Design review of a minibinder against an Mrp family ATPase

The starting design was a 75-residue minibinder that lay along a strand of its target, an Mrp family chromosome partitioning ATPase from Bacillaceae.

Target sequence: MLSPIEDIICGDQPKKKGIVCFDQMRVISSKVEKHDPSVLMVTSIPAGKSVGMITAEMAAAIAMQGKKVLLVEGDLKRPSLHEWFRIEQPDGIHQEPFKTILPTFVQGLDVLLPNKSAGKPIDVWLSSTFTNHVASWQESYDRIIFSAPSFHSGVEMELLAEGCREAVLVLQQRDKIEDIRKVRAKLEKAGCKVIGVVYQE

Starting design: SNPNIDVLIFRVPRSGREVMVVIMPNPLSPTATEDEEDEVLEGAYRKVRELVAIIFDIEESEVDGIELNKTIIRT

Computed backbone of the complex, before any changes:
């Protein structure tokens, strides 16, 4: 049985939530690649399933263009990438939050999941261990892509953005204008440049 | 029926930097008329202009002249 992401990429039928079909994501990803992003995050205003799916599809499409991509689960409170790839989160024992990089069926795409016992998200993002990990990953991968926590998840989105250079925002019709202004301000403070918007009605 | 995706390229005033904007409108009824499709798309474009203005801290009137490169992928 195919994982959800395998079915989206290889299956004959579009999925109901998020991107209609993978060919559309290939076009989207080619536009993102014009910005030559090295460390990119995808985030939203409220939490939702579409961020994980959009991020996974985009990472796969970029890898299929010949880039070596590390897709990282950035939502430590509500991780989702393990479901999209149909793999188990690692059971770390007193371990670093990010240790096990796993290959995927997509050539050039690896995924990194947090250990189940990784500790509090804010402690992870503030640690010097996280900064050292990102630097180490950049030595091995052309692109580091985070499926990020939402703005409403708290300060975690802002903290992760400080380690990223570019962002794609997933927005919906019902998102409040004041929240969008706050997200812009937080990204600017973090030095994280918006290079794309996905507007979902 | 499957919705169309529009991919727009917005050129940021002053810097000239290009930013990708993807519009995923609500799926329409299989019986939707061309006028109903146009109304949904026009509504989405108006909302996107508002969002772009906010995200890039410019006036909505400055969003005029966005170069559009529509890409339609049908299933």
């Amino acid at each position: 049985m195919l994982s959800p992401i395998e079915d989206i990429i290889c299956g004959d039928q579009p999925k109901k939530k998020g991107i209609v079909c993978f060919d559309q994501m290939r076009v989207i990803s080619s536009k993102v690649e014009k910005h030559d992003p090295s460390v990119l995050m995808v985030t939203s205003i409220p939490a939702g399933k579409s961020v994980g799916m959009i991020t996974a599809e985009m990472a796969a499409a970029i890898a299929m263009q010949g880039k070596k991509v590390l897709l990282v689960e950035g939502d430590l409170k509500r991780p989702s990438l393990h479901e999209w790839f149909r793999i188990e989160q690692p059971d770390g024992i007193h371990q670093e939050p990010f240790k096990t990089i796993l290959p995927t069926f997509v050539q050039g795409l690896d995924v990194l999941l947090p250990n189940k016992s990784a500790g509090k998200p804010i402690d992870v993002w503030l640690s010097s261990t996280f900064t050292n990990h990102v630097a180490s990953w950049q030595e091995s991968y052309d692109r580091i892509i985070f499926s990020a926590p939402s703005f409403h998840s708290g300060v975690e989105m802002e903290l992760l953005a400080e380690g990223c250079r570019e962002a794609v925002l997933v927005l919906q019709q019902r998102d409040k204008i004041e929240d969008i202004r706050k997200v812009r301000a937080k990204l600017e403070k973090a030095g994280c440049k918006v290079i794309g918007v996905v507007y979902q009605e | 029926s499957n919705p169309n995706i529009d991919v727009l390229i917005f050129r940021v005033p002053r810097s000239g930097r290009e930013v990708m904007v993807v519009i995923m409108p609500n799926p329409l009824s299989p019986t939707a008329t061309e006028d109903e499709e146009d109304e949904v798309l026009e509504g989405a474009y108006r909302k996107v202009r508002e969002l772009v203005a906010i995200i890039f801290d410019i006036e909505e009137s400055e969003v005029d002249g966005i170069e559009l490169n529509k890409t339609i992928i049908r299933t």

The binder's second strand paired with target residues I195 to E201 through backbone hydrogen bonds from M20, V22 and M24. Its first helix rested on target I177, I180, R181 and Y199, while its first and third strands met the target helix carrying Q24, V27 and K31. All structures and binding effects here came from computation rather than experiment. Each step altered the template, meaning the best design up to that point.

1. E18->L was predicted to be deleterious. The backbone of binder E18 had hydrogen-bonded to target H35, whereas leucine lost that bond and only grazed target I195, apparently gaining too little packing in return.

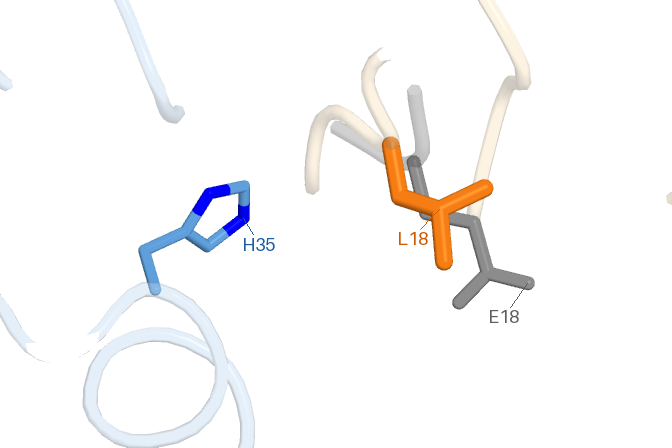
E18->L beside target H35, with the old side chain in gray, the new one in orange and the target's residues in blue. Dashes in these pictures mark polar contacts in a single prediction; a bond that most other predictions lack is treated as absent in the text.

2. F56->H with D57->P came out far behind in the prediction. Binder F56 had brushed target V194, and D57 had formed a salt bridge with target R184. The variant could not be placed reliably, so its contacts were unknown, and neither substitution could be blamed alone.

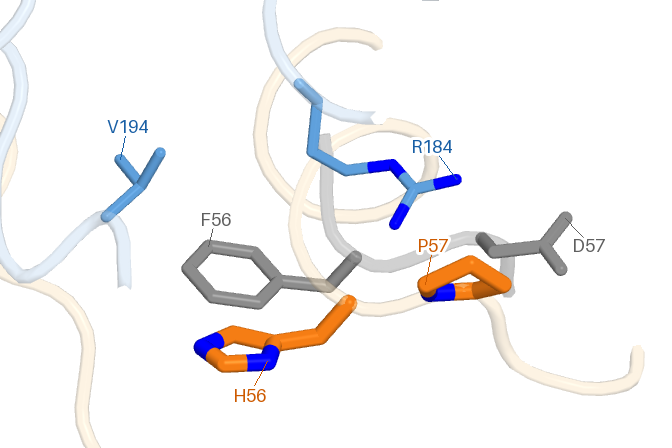
F56->H and D57->P with target R184 and V194.

3. Predicted affinity increased greatly with V19->L and A32->V, and both entered the template. On the pairing strand, V19 had touched only target I195, while leucine also reached V194 and G196. Binder loop position 32 made no lasting contact either way. Several contacts changed elsewhere, including a new salt bridge from binder R17 to target E188. Leucine's broader packing was a plausible cause, but the substitutions were never separated.

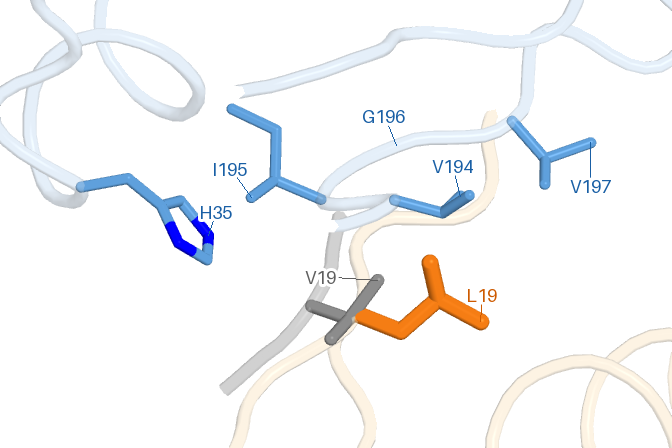
V19->L with target H35 and V194 to V197.

4. M24->F was predicted to be neutral and was not kept. Phenylalanine preserved the backbone bonds to target Y199 and E201 and the contact with target V20, but traded V198 for I28 as the binder shifted. One hydrophobic contact seemed to make up for another.

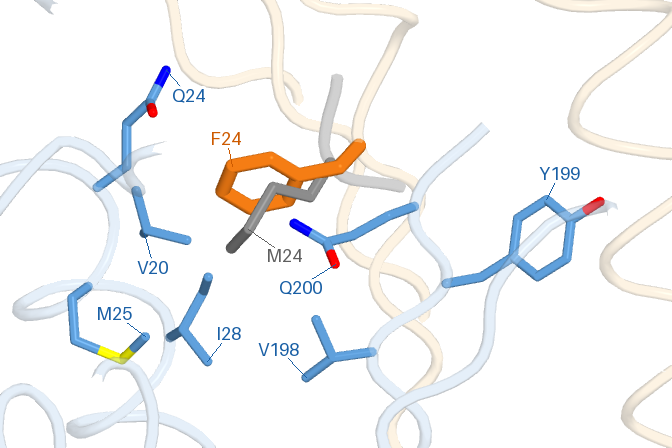
M24->F among target V20, I28, V198 and Y199.

5. D57->N left predicted affinity about the same, and the template stood. Both versions of this loop residue lay against target R184, suggesting that the negative charge mattered little here.

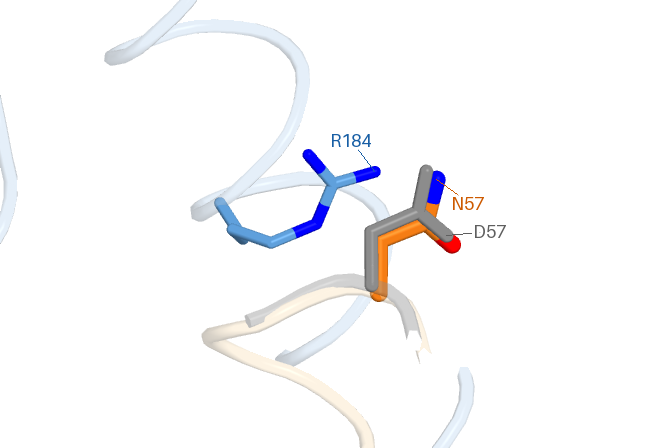
D57->N beside target R184.

6. M20->D was predicted to diminish binding. Methionine had nestled against target I28, V32 and G196 while its backbone paired with I195 and V197. Aspartate instead formed salt bridges with target K31 and K34, and the binder sat differently. The charge pairs apparently could not replace the lost strand pairing.

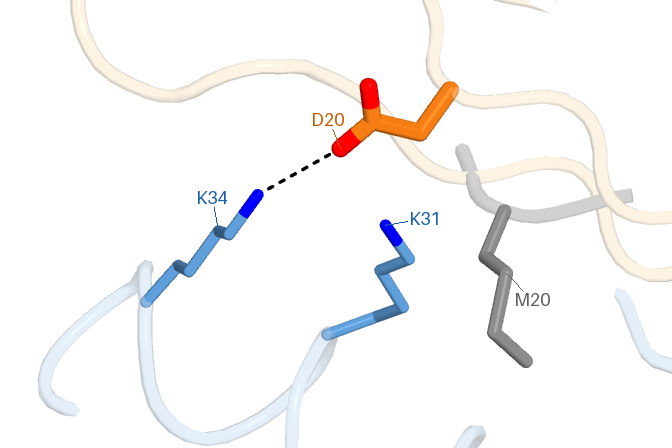
M20->D with target K31 and K34, the old binder overlaid on the new pose.

7. R17->A came out level in the prediction and was set aside. From its loop, arginine had formed a salt bridge with target E188, leaned on K193 and hydrogen-bonded to the V194 backbone. Alanine did none of this, so those contacts seemed to bring little net benefit.

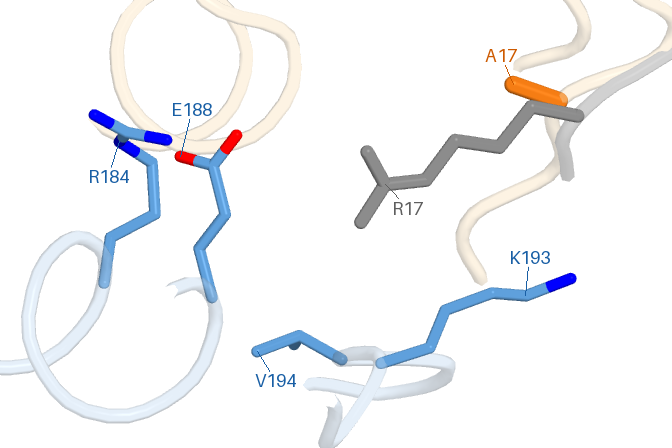
R17->A with target R184, E188, K193 and V194.

8. Predicted binding was essentially unchanged by S1->R, which was not adopted. Neither residue at the binder's N-terminus held a steady contact with the target.

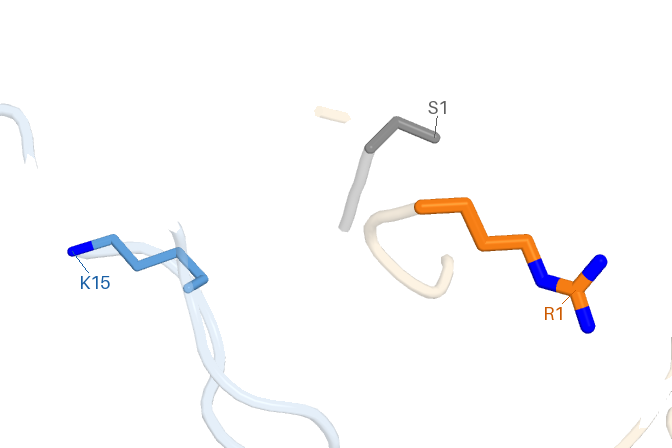
S1->R with target K15.

9. R17->G was predicted to be beneficial and joined the template. Like alanine, glycine gave up the contacts with target E188, K193 and V194, so removing arginine did not by itself explain the gain. Its greater backbone freedom may have let the binder settle better: V7 now met target V20 and Q24, and binder I9 met target I28, though some other contacts lapsed.

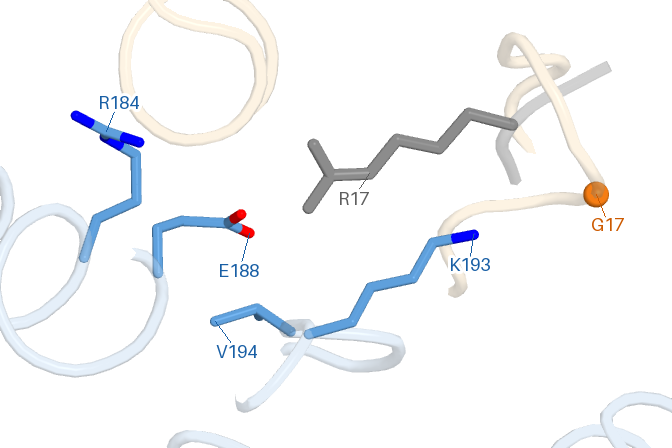
R17->G with target R184, E188, K193 and V194.

10. M20->T came out ahead in the prediction and was carried forward. Threonine surrendered methionine's packing against target I28, K31, V32 and G196, but hydrogen-bonded to H35 and, unlike aspartate, stayed paired with I195 and V197. Binder D6 also gained a hydrogen bond to target Q24. An uncharged, polar residue that favors strands probably suited this spot beside the histidine.

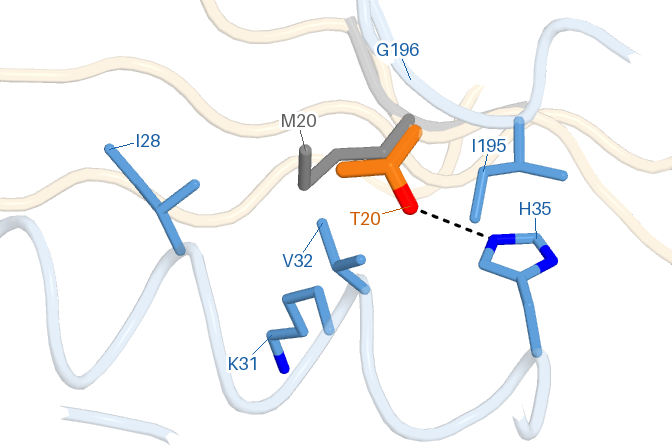
M20->T among target I28, K31, H35 and I195.

11. With D57->E, predicted affinity decreased. Aspartate had rested on target R184, whereas glutamate, longer by one carbon, lay against R181. Since asparagine had been tolerated, length seemed more important than charge at this position.

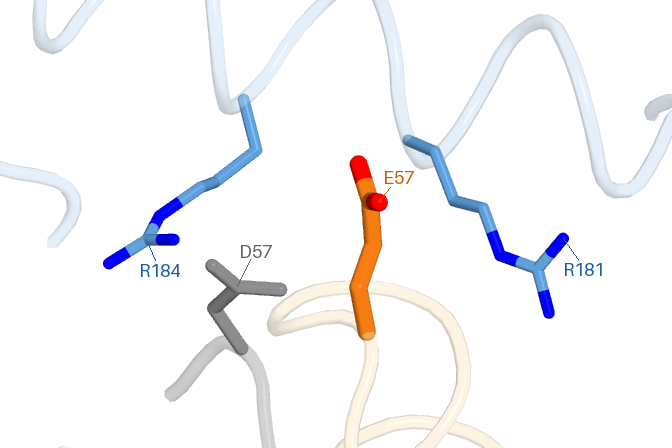
D57->E with target R181 and R184.

12. P25->A fell behind in the prediction. Both residues, just past the pairing strand, only skimmed target E201, so local contacts did not explain the result. Elsewhere, binder D6 stopped packing against target Q24. Proline may have helped hold the loop's shape.

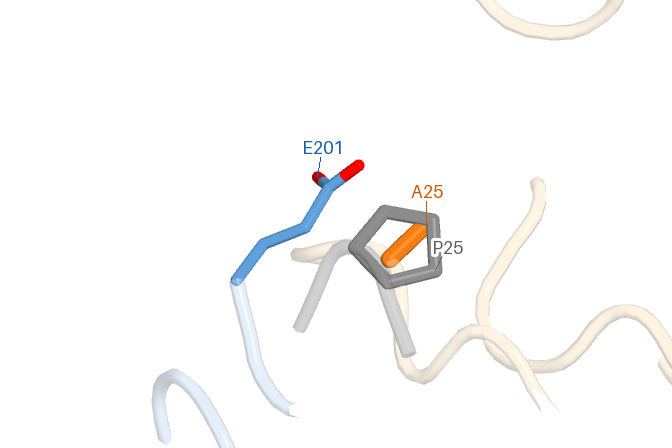
P25->A beside target E201.

13. P27->K was predicted to be strongly deleterious. This loop proline had lightly touched target K15; lysine found no stable partner, and binder D6 again lost its packing against target Q24. A looser loop or repulsion from target K15 could have contributed.

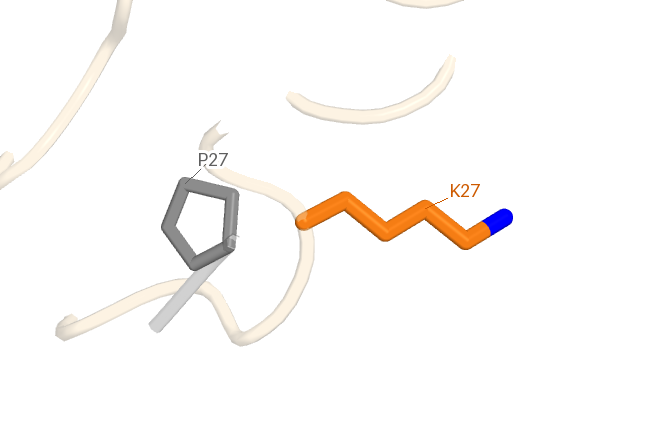
P27->K, with the old binder overlaid on the new pose and no target residue near enough to draw.

14. D6->N together with V21->L was predicted to diminish binding sharply. On the first strand, D6 had held a salt bridge with target K15 and a hydrogen bond with Q24, and asparagine kept neither. Binder L21 met target K31 and took up the backbone bonds to I195 and V197 previously made by binder T20, suggesting that the strand had slipped in register. This step could not divide the loss between the substitutions.

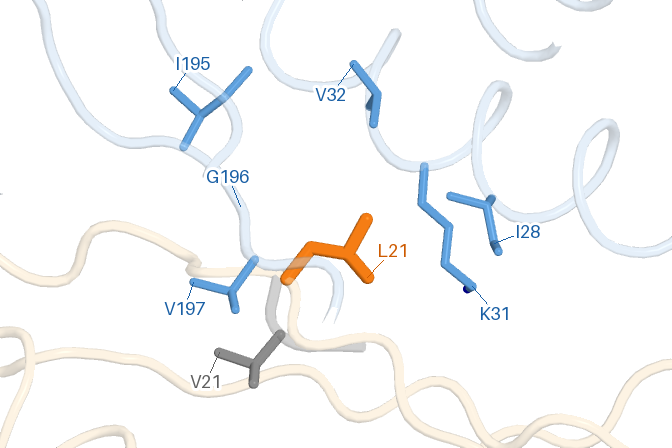
V21->L among target I28, K31, I195 and V197.

15. Predicted affinity decreased steeply with T20->D and I54->V. As in step 6, aspartate turned to target K31 and K34 in a different pose, here abandoning the bonds to H35, I195 and V197. In the binder's helix, valine retained isoleucine's contacts with target I177, I180, R181 and R184. Aspartate was therefore the likelier cause, although I54->V was never tried alone.

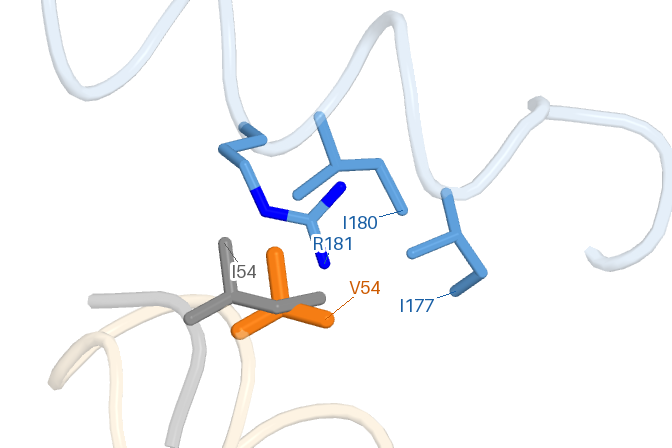
I54->V with target I177, I180 and R181.

16. V21->I came out far behind in the prediction. Isoleucine, on the pairing strand, pressed against target V197, which valine had scarcely reached, while binder D6 lost its hydrogen bond to target Q24. The extra bulk may have strained the fit, but these small changes did not readily explain so large a drop.

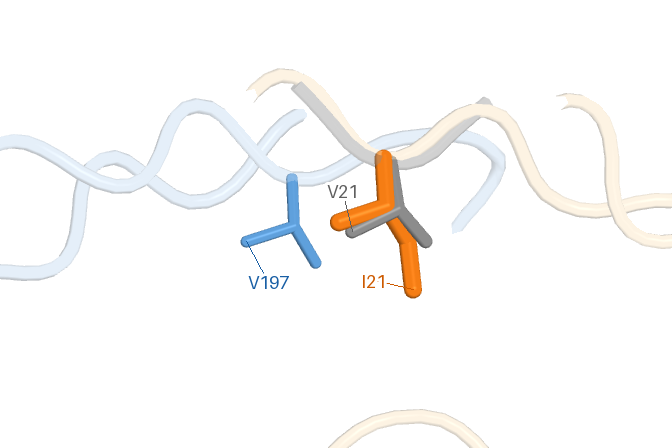
V21->I beside target V197.

17. D6->S was predicted to diminish binding greatly. Serine lost the salt bridge to target K15 and all contact with Q24. The binder shifted, and its R14 left target K193 and V194. Asparagine had also failed to engage here, suggesting that the carboxylate helped anchor the first strand.

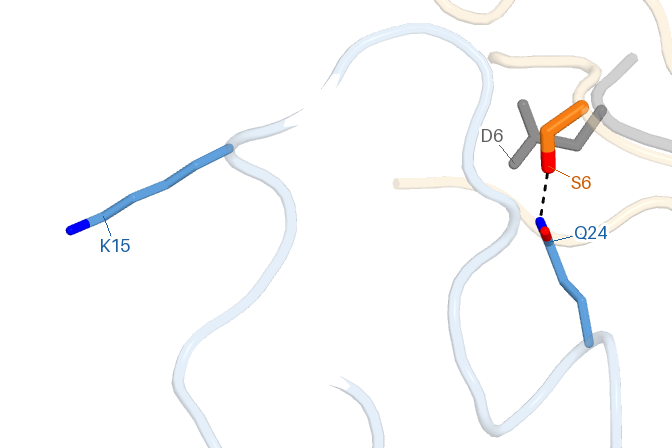
D6->S with target K15 and Q24.

18. R11->Y caused a large decrease in predicted affinity. Arginine, on the first strand, had lain along target K31 despite the nearby positive charge of K34. Tyrosine merely brushed target H35, and the binder adopted another pose. A flexible side chain perhaps fitted this surface better than a rigid ring.

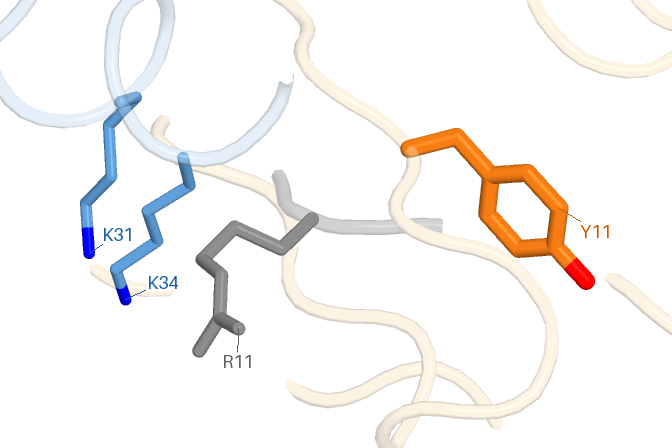
R11->Y with target K31 and K34.

The best design was the template from step 10, carrying R17->G, V19->L, M20->T and A32->V. It came out far ahead of the starting design in the prediction, with a confidently modelled interface.

Final design: SNPNIDVLIFRVPRSGGELTVVIMPNPLSPTVTEDEEDEVLEGAYRKVRELVAIIFDIEESEVDGIELNKTIIRT

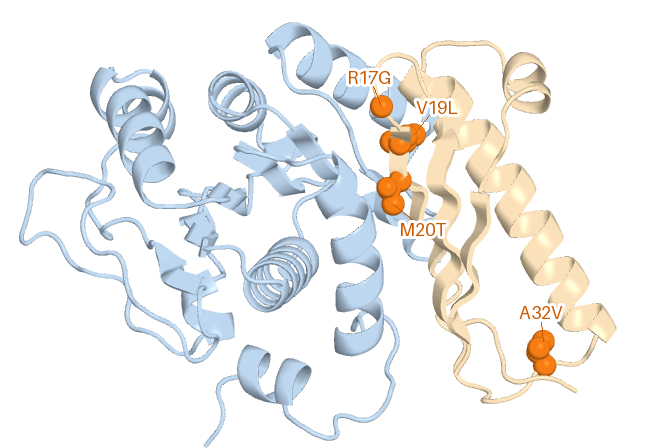
The final complex, with the target in pale blue, the binder in pale orange and side chains that differ from the start as orange spheres.

Overall, the predictions favored a binder strand paired in register with target I195 to E201 through binder positions 20, 22 and 24. Along that strand they preferred threonine at 20, next to target H35, and valine at 21, and they accepted methionine or phenylalanine at 24. Leucine at 19, introduced alongside binder V32, covered target V194 to G196. Hydrophobic binder residues flanked the strand, with V7 and I9 on the target helix around I28, and I54 and I55 on the helix from I177 to R184.

Elsewhere on the binder, the predictions favored aspartate at 6 for target K15 and Q24, arginine over tyrosine at 11, glycine at 17, and a short aspartate or asparagine at 57. They argued against leucine at 18, added bulk at 21, replacing the prolines at 25 and 27, and aspartate at 20, whose salt bridges to the target's lysines came at the expense of strand pairing.